Scientist: What is the target?

Colleague: It is 7,8-dihydroneopterin aldolase from Nocardioides zeae, an enzyme of folate synthesis. The site spans two helices and their adjoining loops, with hydrophobic side chains bordered by charged ones.

Scientist: The target sequence is: MTDELAVRGIECWAHHGVFPDERREGQRFVVDLVLGLDTAPAAASDDLHDTVDYGSLTMAVKAAVESDPVDLVETVVQRIADVVLLERRVEWVRVTLHKPDAPIPTTFTDVALTIERKRGPR

The starting binder, a nanobody, is: QVQLVESGGGLVQSGDSLRLSCTASGRTDLIVMMGWYRQAPGKRRELVADIVGTGSIEYADSVKGRFTISRDNTKDTVYLQMNSLKPEDTAVYYCNAKTASNLRDYWGKGTQVTVSS

Here is the predicted structure of the unmutated complex.
Amino acid sequence: MTDELAVRGIECWAHHGVFPDERREGQRFVVDLVLGLDTAPAAASDDLHDTVDYGSLTMAVKAAVESDPVDLVETVVQRIADVVLLERRVEWVRVTLHKPDAPIPTTFTDVALTIERKRGPR
Amino acid sequence: QVQLVESGGGLVQSGDSLRLSCTASGRTDLIVMMGWYRQAPGKRRELVADIVGTGSIEYADSVKGRFTISRDNTKDTVYLQMNSLKPEDTAVYYCNAKTASNLRDYWGKGTQVTVSS
């Protein structure tokens, strides 16, 4: 069992989607992360190098979402996981990508995709 | 979209120190990882050291304890402090950066380091 660090509600504006209005105008995306890691080394040392710098990680995830538009949310969420797993201390990540303003012609609250990825071979 | 410029290479004696620097320009807001690679004549390019964000560092076994990578967050610059240099450290040293969207690699043109015995 690993300890968990969560970063929730990362607000992004991005142009992902298959429809021309999505690509031209963009829309809001929201990212939630849960990271599996071992917090004991950092708790013993009080040293940032012994843990994940969640500030820098948040900005990297935001940059990943806000760049290079793609068609599918599946592509975006995998990109986010790939960025998070550059941090060698992260054993696994759960990523939820929200697309609440998706252009669906009905009333709804949210479209969300959640994936979980663990560290694999480099 | 990202350009990398290395400096600090040169000719030194075995046991000496050198400090390499690499400054990034362009879409530096997209950079998630920076590092140093080297390539000796007739050999493949190999990792020397990298740094993810501001914290996670990896070194090649052959340089551990002798080389130190660091990053100046305010200047988009990564450094490689190379101590106790050996002739086998002779190579062209390349700066590398990865960007967020697809982990695309960007490379500098390289700087020669030559260590004479």

Colleague: Numbering runs sequentially along each chain, without an antibody scheme. All structures and binding effects here are model predictions, not experimental findings.

Scientist: In the binder's CDR2, Thr54 hydrogen-bonds to target Asp53. What does p.Thr54Phe do?

Colleague: It is predicted to stabilize the complex and becomes the current lead. Phe54 makes a backbone hydrogen bond with target Asp53 and packs against target Ser56, Leu57, Ala60, Val83, Val84 and Glu87. The ring probably covers a hydrophobic patch too broad for threonine.

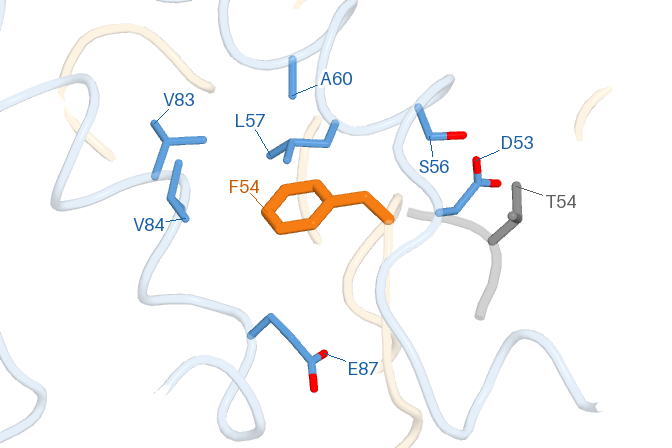
p.Thr54Phe beside target Leu57, Val83 and Val84, with the old side chain gray, the new orange and target residues blue. The close-ups each come from a single predicted structure, whose polar contacts are dashed; some don't hold up in repeat predictions, and the text doesn't count them.

Scientist: Neighboring Gly55 only grazes target Thr51 and Glu87. What about p.Gly55Asp?

Colleague: That is a poorer predicted binder. Asp55 meets target His49 but lies near the like-charged target Asp53, and Phe54 loses its backbone bond and some packing. Repulsion may contribute, or the turn may need glycine's flexibility.

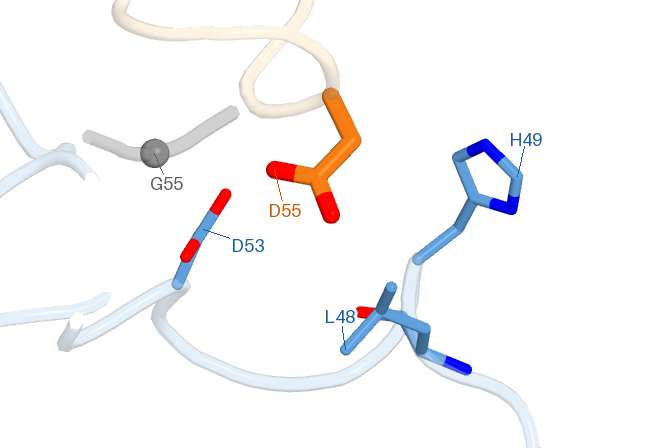
p.Gly55Asp near target His49 and Asp53.

Scientist: Binder Gly53 just brushes target Ser56. How does p.Gly53Val fare?

Colleague: It is expected to be a stronger binder and is carried forward. The contacts don't explain why: valine hardly reaches the target, and binder Val32 leaves target Ala60. A side chain here might steady CDR2.

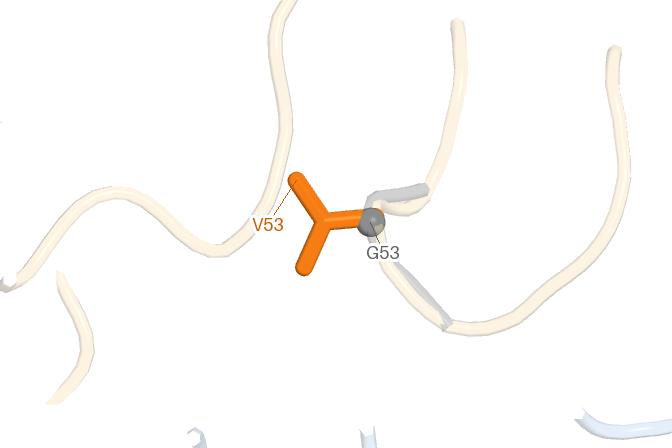
p.Gly53Val, with no target residue close enough to show.

Scientist: In CDR3, Ser101 hydrogen-bonds to target Asp68 and, through backbone, Arg79. And p.Ser101Thr?

Colleague: Predicted stability is essentially unchanged, so the current lead stands. Threonine keeps both bonds and reaches target Ser67, which binder Arg27 now hydrogen-bonds, while binder Met33 leaves target Leu86. The shared hydroxyl probably makes the two interchangeable.

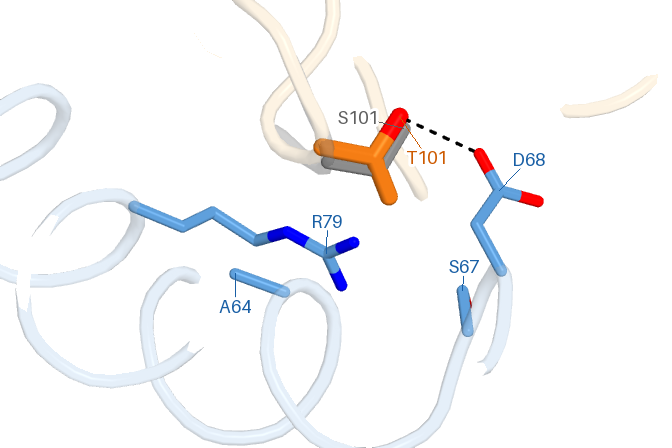
p.Ser101Thr among target Ser67, Asp68 and Arg79.

Scientist: Binder Asn102 has no steady target contact. What about p.Ser101Thr/p.Asn102Gly?

Colleague: This candidate is a better predicted binder, and both replacements enter the current lead. Thr101 keeps the bond to target Asp68, loses that to Arg79 and packs on Ala64 and Ser67. Binder Arg27 again bonds to target Ser67. Since threonine alone was neutral, Gly102 seems to make the difference, perhaps by letting the loop settle, as it scarcely touches the target.

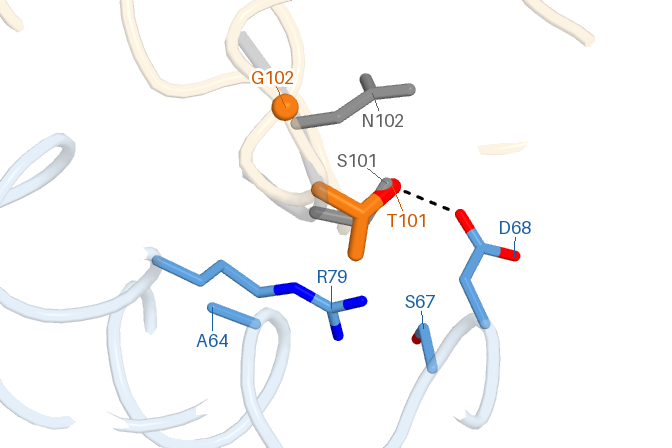
p.Ser101Thr/p.Asn102Gly near target Ala64, Asp68 and Arg79.

Scientist: Take p.Arg27Thr/p.Ala100Val. Arg27 in CDR1 has that bond to target Ser67, and Ala100 in CDR3 rests on target Ala64.

Colleague: The pair is predicted to destabilize the complex. Thr27 makes no steady contact, while Val100 adds target Ala63 and nearby packing rearranges. The lost bond or crowding by valine could be responsible, but neither is isolated.

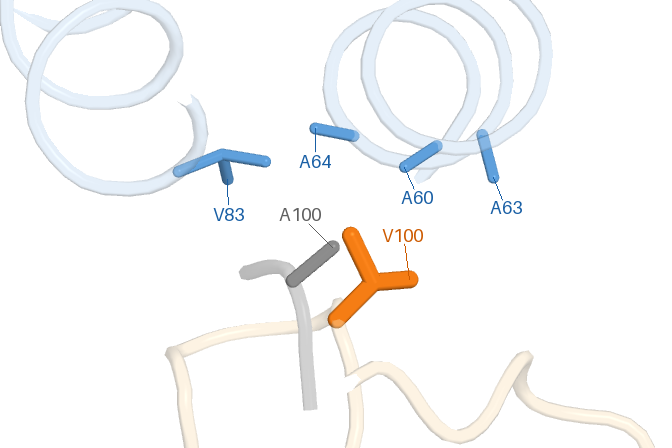
p.Ala100Val beside target Ala63 and Ala64.

Scientist: Val32 in CDR1 packs on target Leu86, and Gly55 skims target Thr51, Glu87 and Arg89. What of p.Val32Met/p.Gly55Lys?

Colleague: Expect a much weaker binder. Met32 contacts target Ala60 and Val83 instead, and Lys55 forms a salt bridge with target Asp53, but binder Arg27 and Leu30 lose their contacts. This candidate alone cannot separate the replacements' effects.

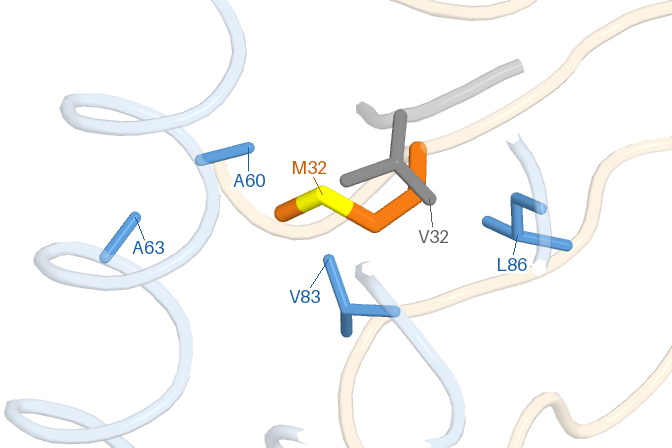
p.Val32Met near target Ala60, Val83 and Leu86.

Scientist: Binder Val53 has only a glancing contact with target Ser56. How about p.Val53Phe?

Colleague: It is a comparable predicted binder, so valine stays. The ring is just as peripheral, and Phe54 stops packing on target Asp53. Extra bulk here apparently finds nothing to fill.

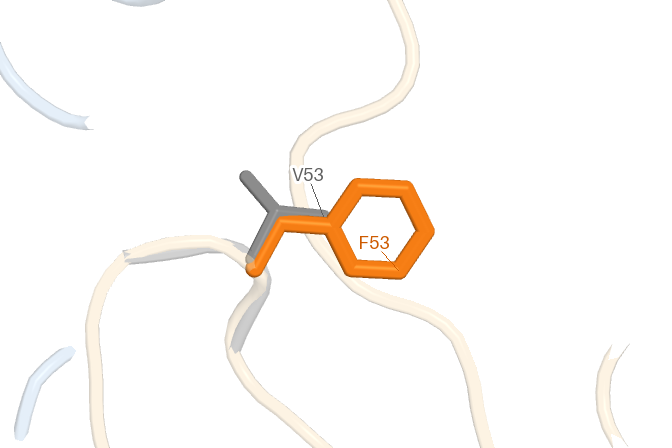
p.Val53Phe, with no target residue near enough to draw.

Scientist: Binder Ser56 bonds to target Glu87 through side chain and backbone, while Leu103 in CDR3 packs on target Asp82, Val83 and Leu86. What does p.Ser56Asn/p.Leu103Val do?

Colleague: It is predicted to destabilize the complex greatly. Asn56 touches target Arg89 but keeps only the backbone bond, and the shorter Val103 misses target Val83. Either loss could matter.

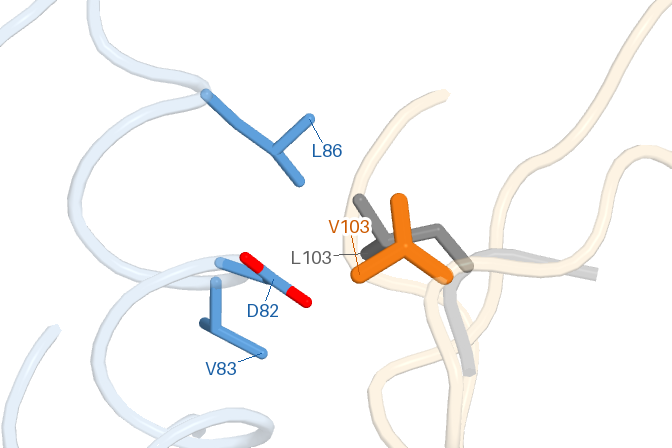
p.Leu103Val beside target Asp82, Val83 and Leu86.

Scientist: And p.Gly55Lys alone, where glycine skims the target's loops?

Colleague: That is a far poorer predicted binder, even without Met32. Lysine packs on target Asp53 with no salt bridge, and Phe54 loses target Val84. Both charges fare badly here, suggesting that the turn needs glycine itself.

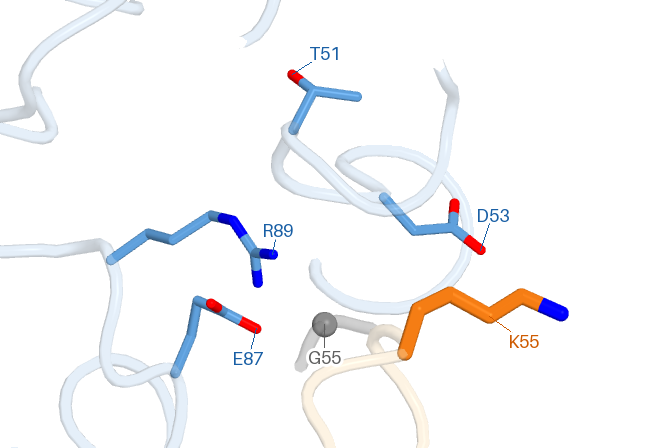
p.Gly55Lys near target Thr51, Asp53 and Glu87.

Scientist: Leu30 in CDR1 lies against target Ala63 and Ser67. What happens with p.Leu30Phe?

Colleague: It is expected to be a weaker binder. Phenylalanine touches the same residues, so contacts offer no explanation. A rigid ring may fit this surface less well.

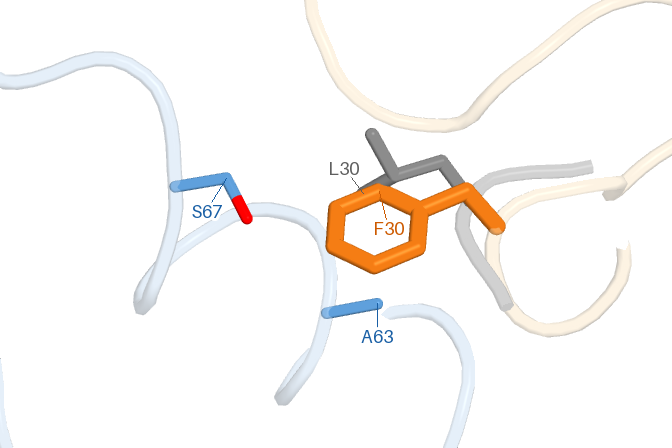
p.Leu30Phe beside target Ala63 and Ser67.

Scientist: Binder Gly102 lightly brushes target Arg79. What about p.Gly102Arg?

Colleague: The replacement is predicted to destabilize the complex. Arginine finds no steady partner, and although Thr101 regains its bond to target Arg79, Leu30 loses target Ser67. As with asparagine, a side chain may hinder the loop's bend.

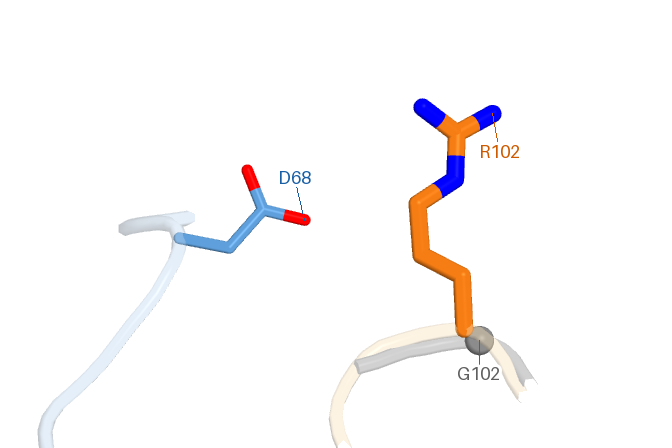
p.Gly102Arg near target Asp68.

Scientist: Binder Leu103 covers target Asp82, Val83 and Leu86. How does p.Leu103His compare?

Colleague: It gives a poorer predicted binder. Histidine holds none of those contacts, probably because a polar ring suits this largely hydrophobic spot badly.

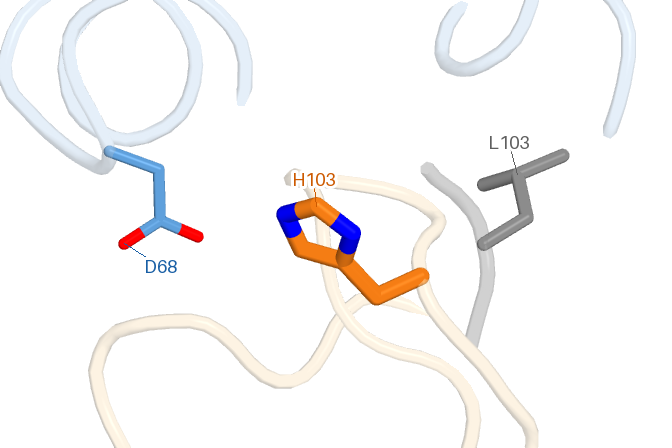
p.Leu103His with target Asp68.

Scientist: And p.Leu103Phe, replacing the same leucine on that patch?

Colleague: This candidate is expected to be a much weaker binder. Phenylalanine keeps leucine's partners, but Thr101 loses target Ala64. That hardly explains so large a drop, though the ring may push CDR3 out of place.

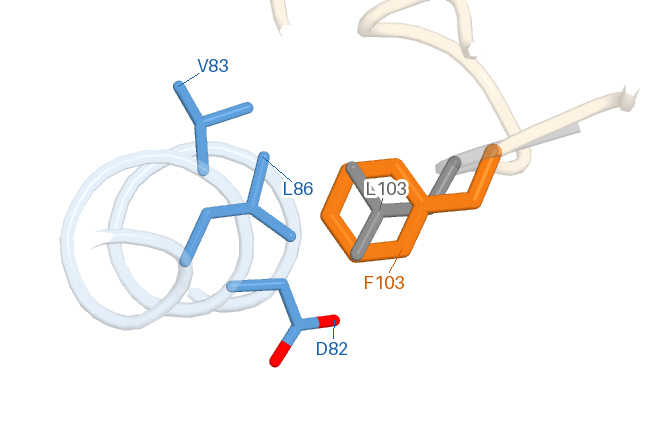
p.Leu103Phe against target Asp82, Val83 and Leu86.

Scientist: Binder Phe54 spans the patch around target Leu57, Ala60, Val83 and Val84. What does p.Phe54Tyr do?

Colleague: Predicted stability stays about level, and phenylalanine is retained. Tyrosine keeps most of the packing, losing target Val84 but hydrogen-bonding to the Val83 backbone, while binder Ser56 gains a bond to target Arg89. Gains and losses seem to cancel.

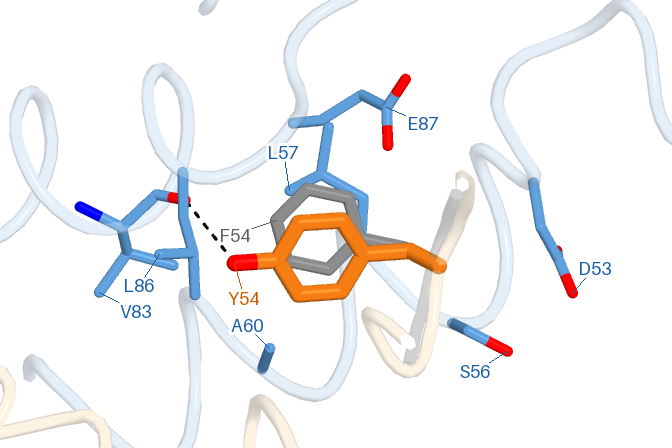
p.Phe54Tyr among target Leu57, Ala60 and Val83.

Scientist: What about p.Arg27His, where arginine hydrogen-bonds to target Ser67?

Colleague: It is predicted to destabilize the complex severely. His27 has no steady contact, and Thr101 loses target Ala64. Like threonine, histidine is probably too short to reach the serine.

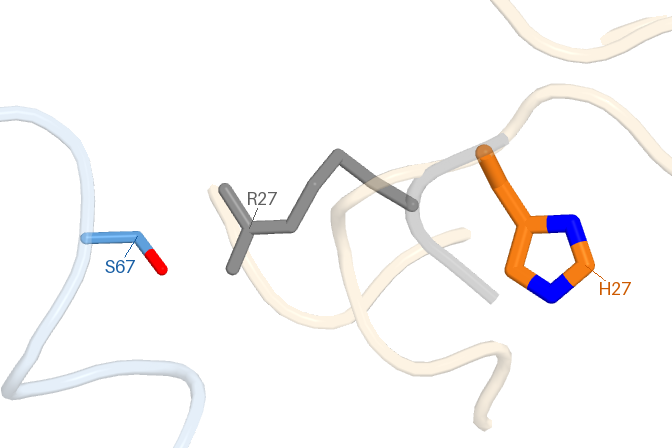
p.Arg27His near target Ser67.

Scientist: Val52 in CDR2 packs on target Leu86, and Phe54 covers its hydrophobic patch. How does p.Val52Tyr/p.Phe54Gln fare?

Colleague: It is a far poorer predicted binder. Tyr52 reaches target Leu57, Leu86 and Glu87 and bonds to the Val83 backbone, but Gln54 leaves the patch, and binder Arg27 and Leu30 disengage. Tyrosine may compete for the ring's old place, though neither replacement can be blamed separately.

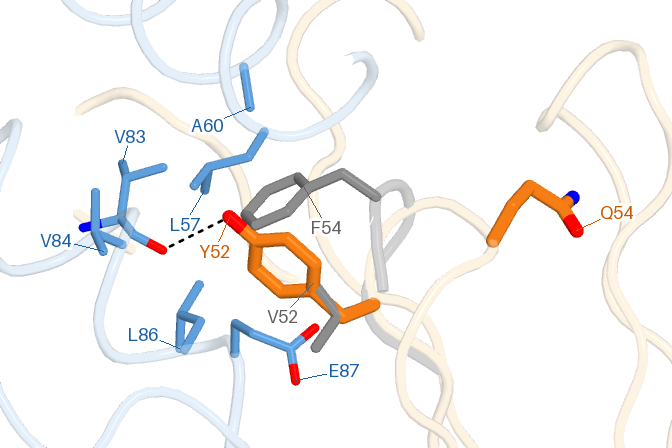
p.Val52Tyr/p.Phe54Gln near target Leu57, Val83 and Leu86.

Scientist: Binder Leu30 rests on target Ala63 and Ser67. And p.Leu30Ala?

Colleague: A weaker binder is expected. Alanine barely reaches target Ala63 and misses Ser67. With phenylalanine also poorer, leucine's intermediate size seems to fit best.

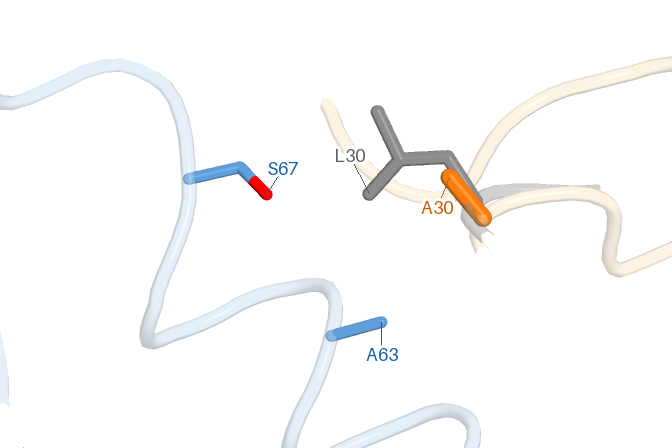
p.Leu30Ala near target Ala63 and Ser67.

Scientist: What does p.Phe54Ile do, where the ring reaches from target Asp53 across to Val84?

Colleague: It is predicted to destabilize the complex. Isoleucine keeps the backbone bond and some packing but loses target Ala60, Val83 and Val84. Hydrophobicity apparently falls short without an aromatic ring's reach.

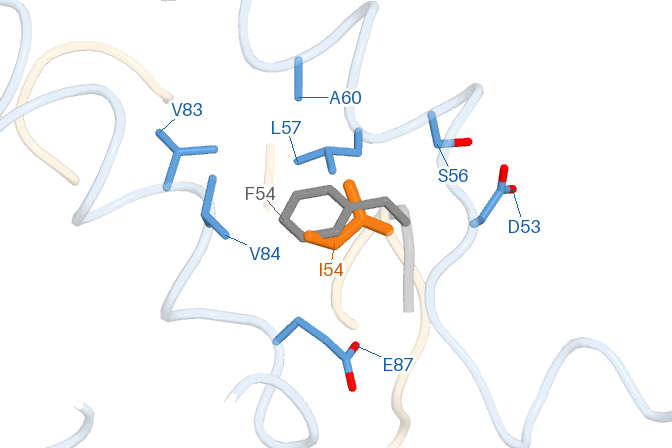
p.Phe54Ile among target Leu57, Ala60, Val83 and Val84.

Scientist: Which design comes out best overall?

Colleague: The one carrying p.Gly53Val/p.Thr54Phe/p.Ser101Thr/p.Asn102Gly, a far better predicted binder than the start, with a confidently modelled interface. Its sequence is: QVQLVESGGGLVQSGDSLRLSCTASGRTDLIVMMGWYRQAPGKRRELVADIVVFGSIEYADSVKGRFTISRDNTKDTVYLQMNSLKPEDTAVYYCNAKTATGLRDYWGKGTQVTVSS

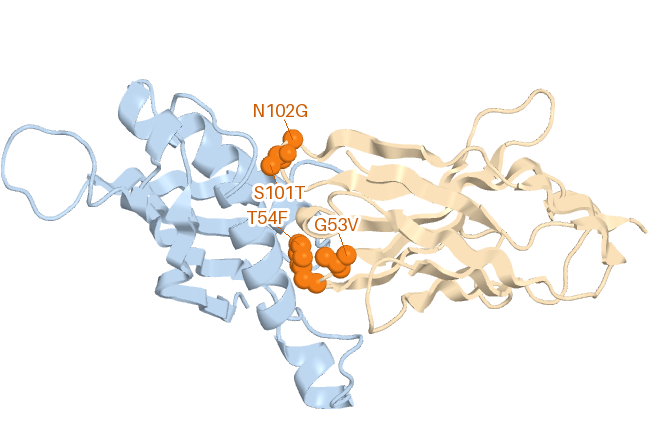
The final complex, target pale blue and binder pale orange, with side chains that differ from the start as orange spheres.

Scientist: So what does this target want from a binder?

Colleague: The predictions favor an aromatic ring at binder position 54, covering target Leu57, Ala60 and Val83. They favor leucine at 103, against target Val83 and Leu86, and at 30, against target Ala63 and Ser67. Binder Val32, Met33 and Val52 also pack on target Leu86.

Around this core, the preferred polar contacts are binder Arg27 to target Ser67, a hydroxyl at 101 to target Asp68, and binder Ser56 to target Glu87. Binder Asp50 and Glu58 form salt bridges with target Arg88, though no candidate varies them.

In the binder's loops, the predictions favor glycine at 55 and 102, and valine or phenylalanine at 53. They argue against charges in place of those glycines, rings at 30 or 103, a shorter side chain at 27 or 30, and giving up the ring at 54.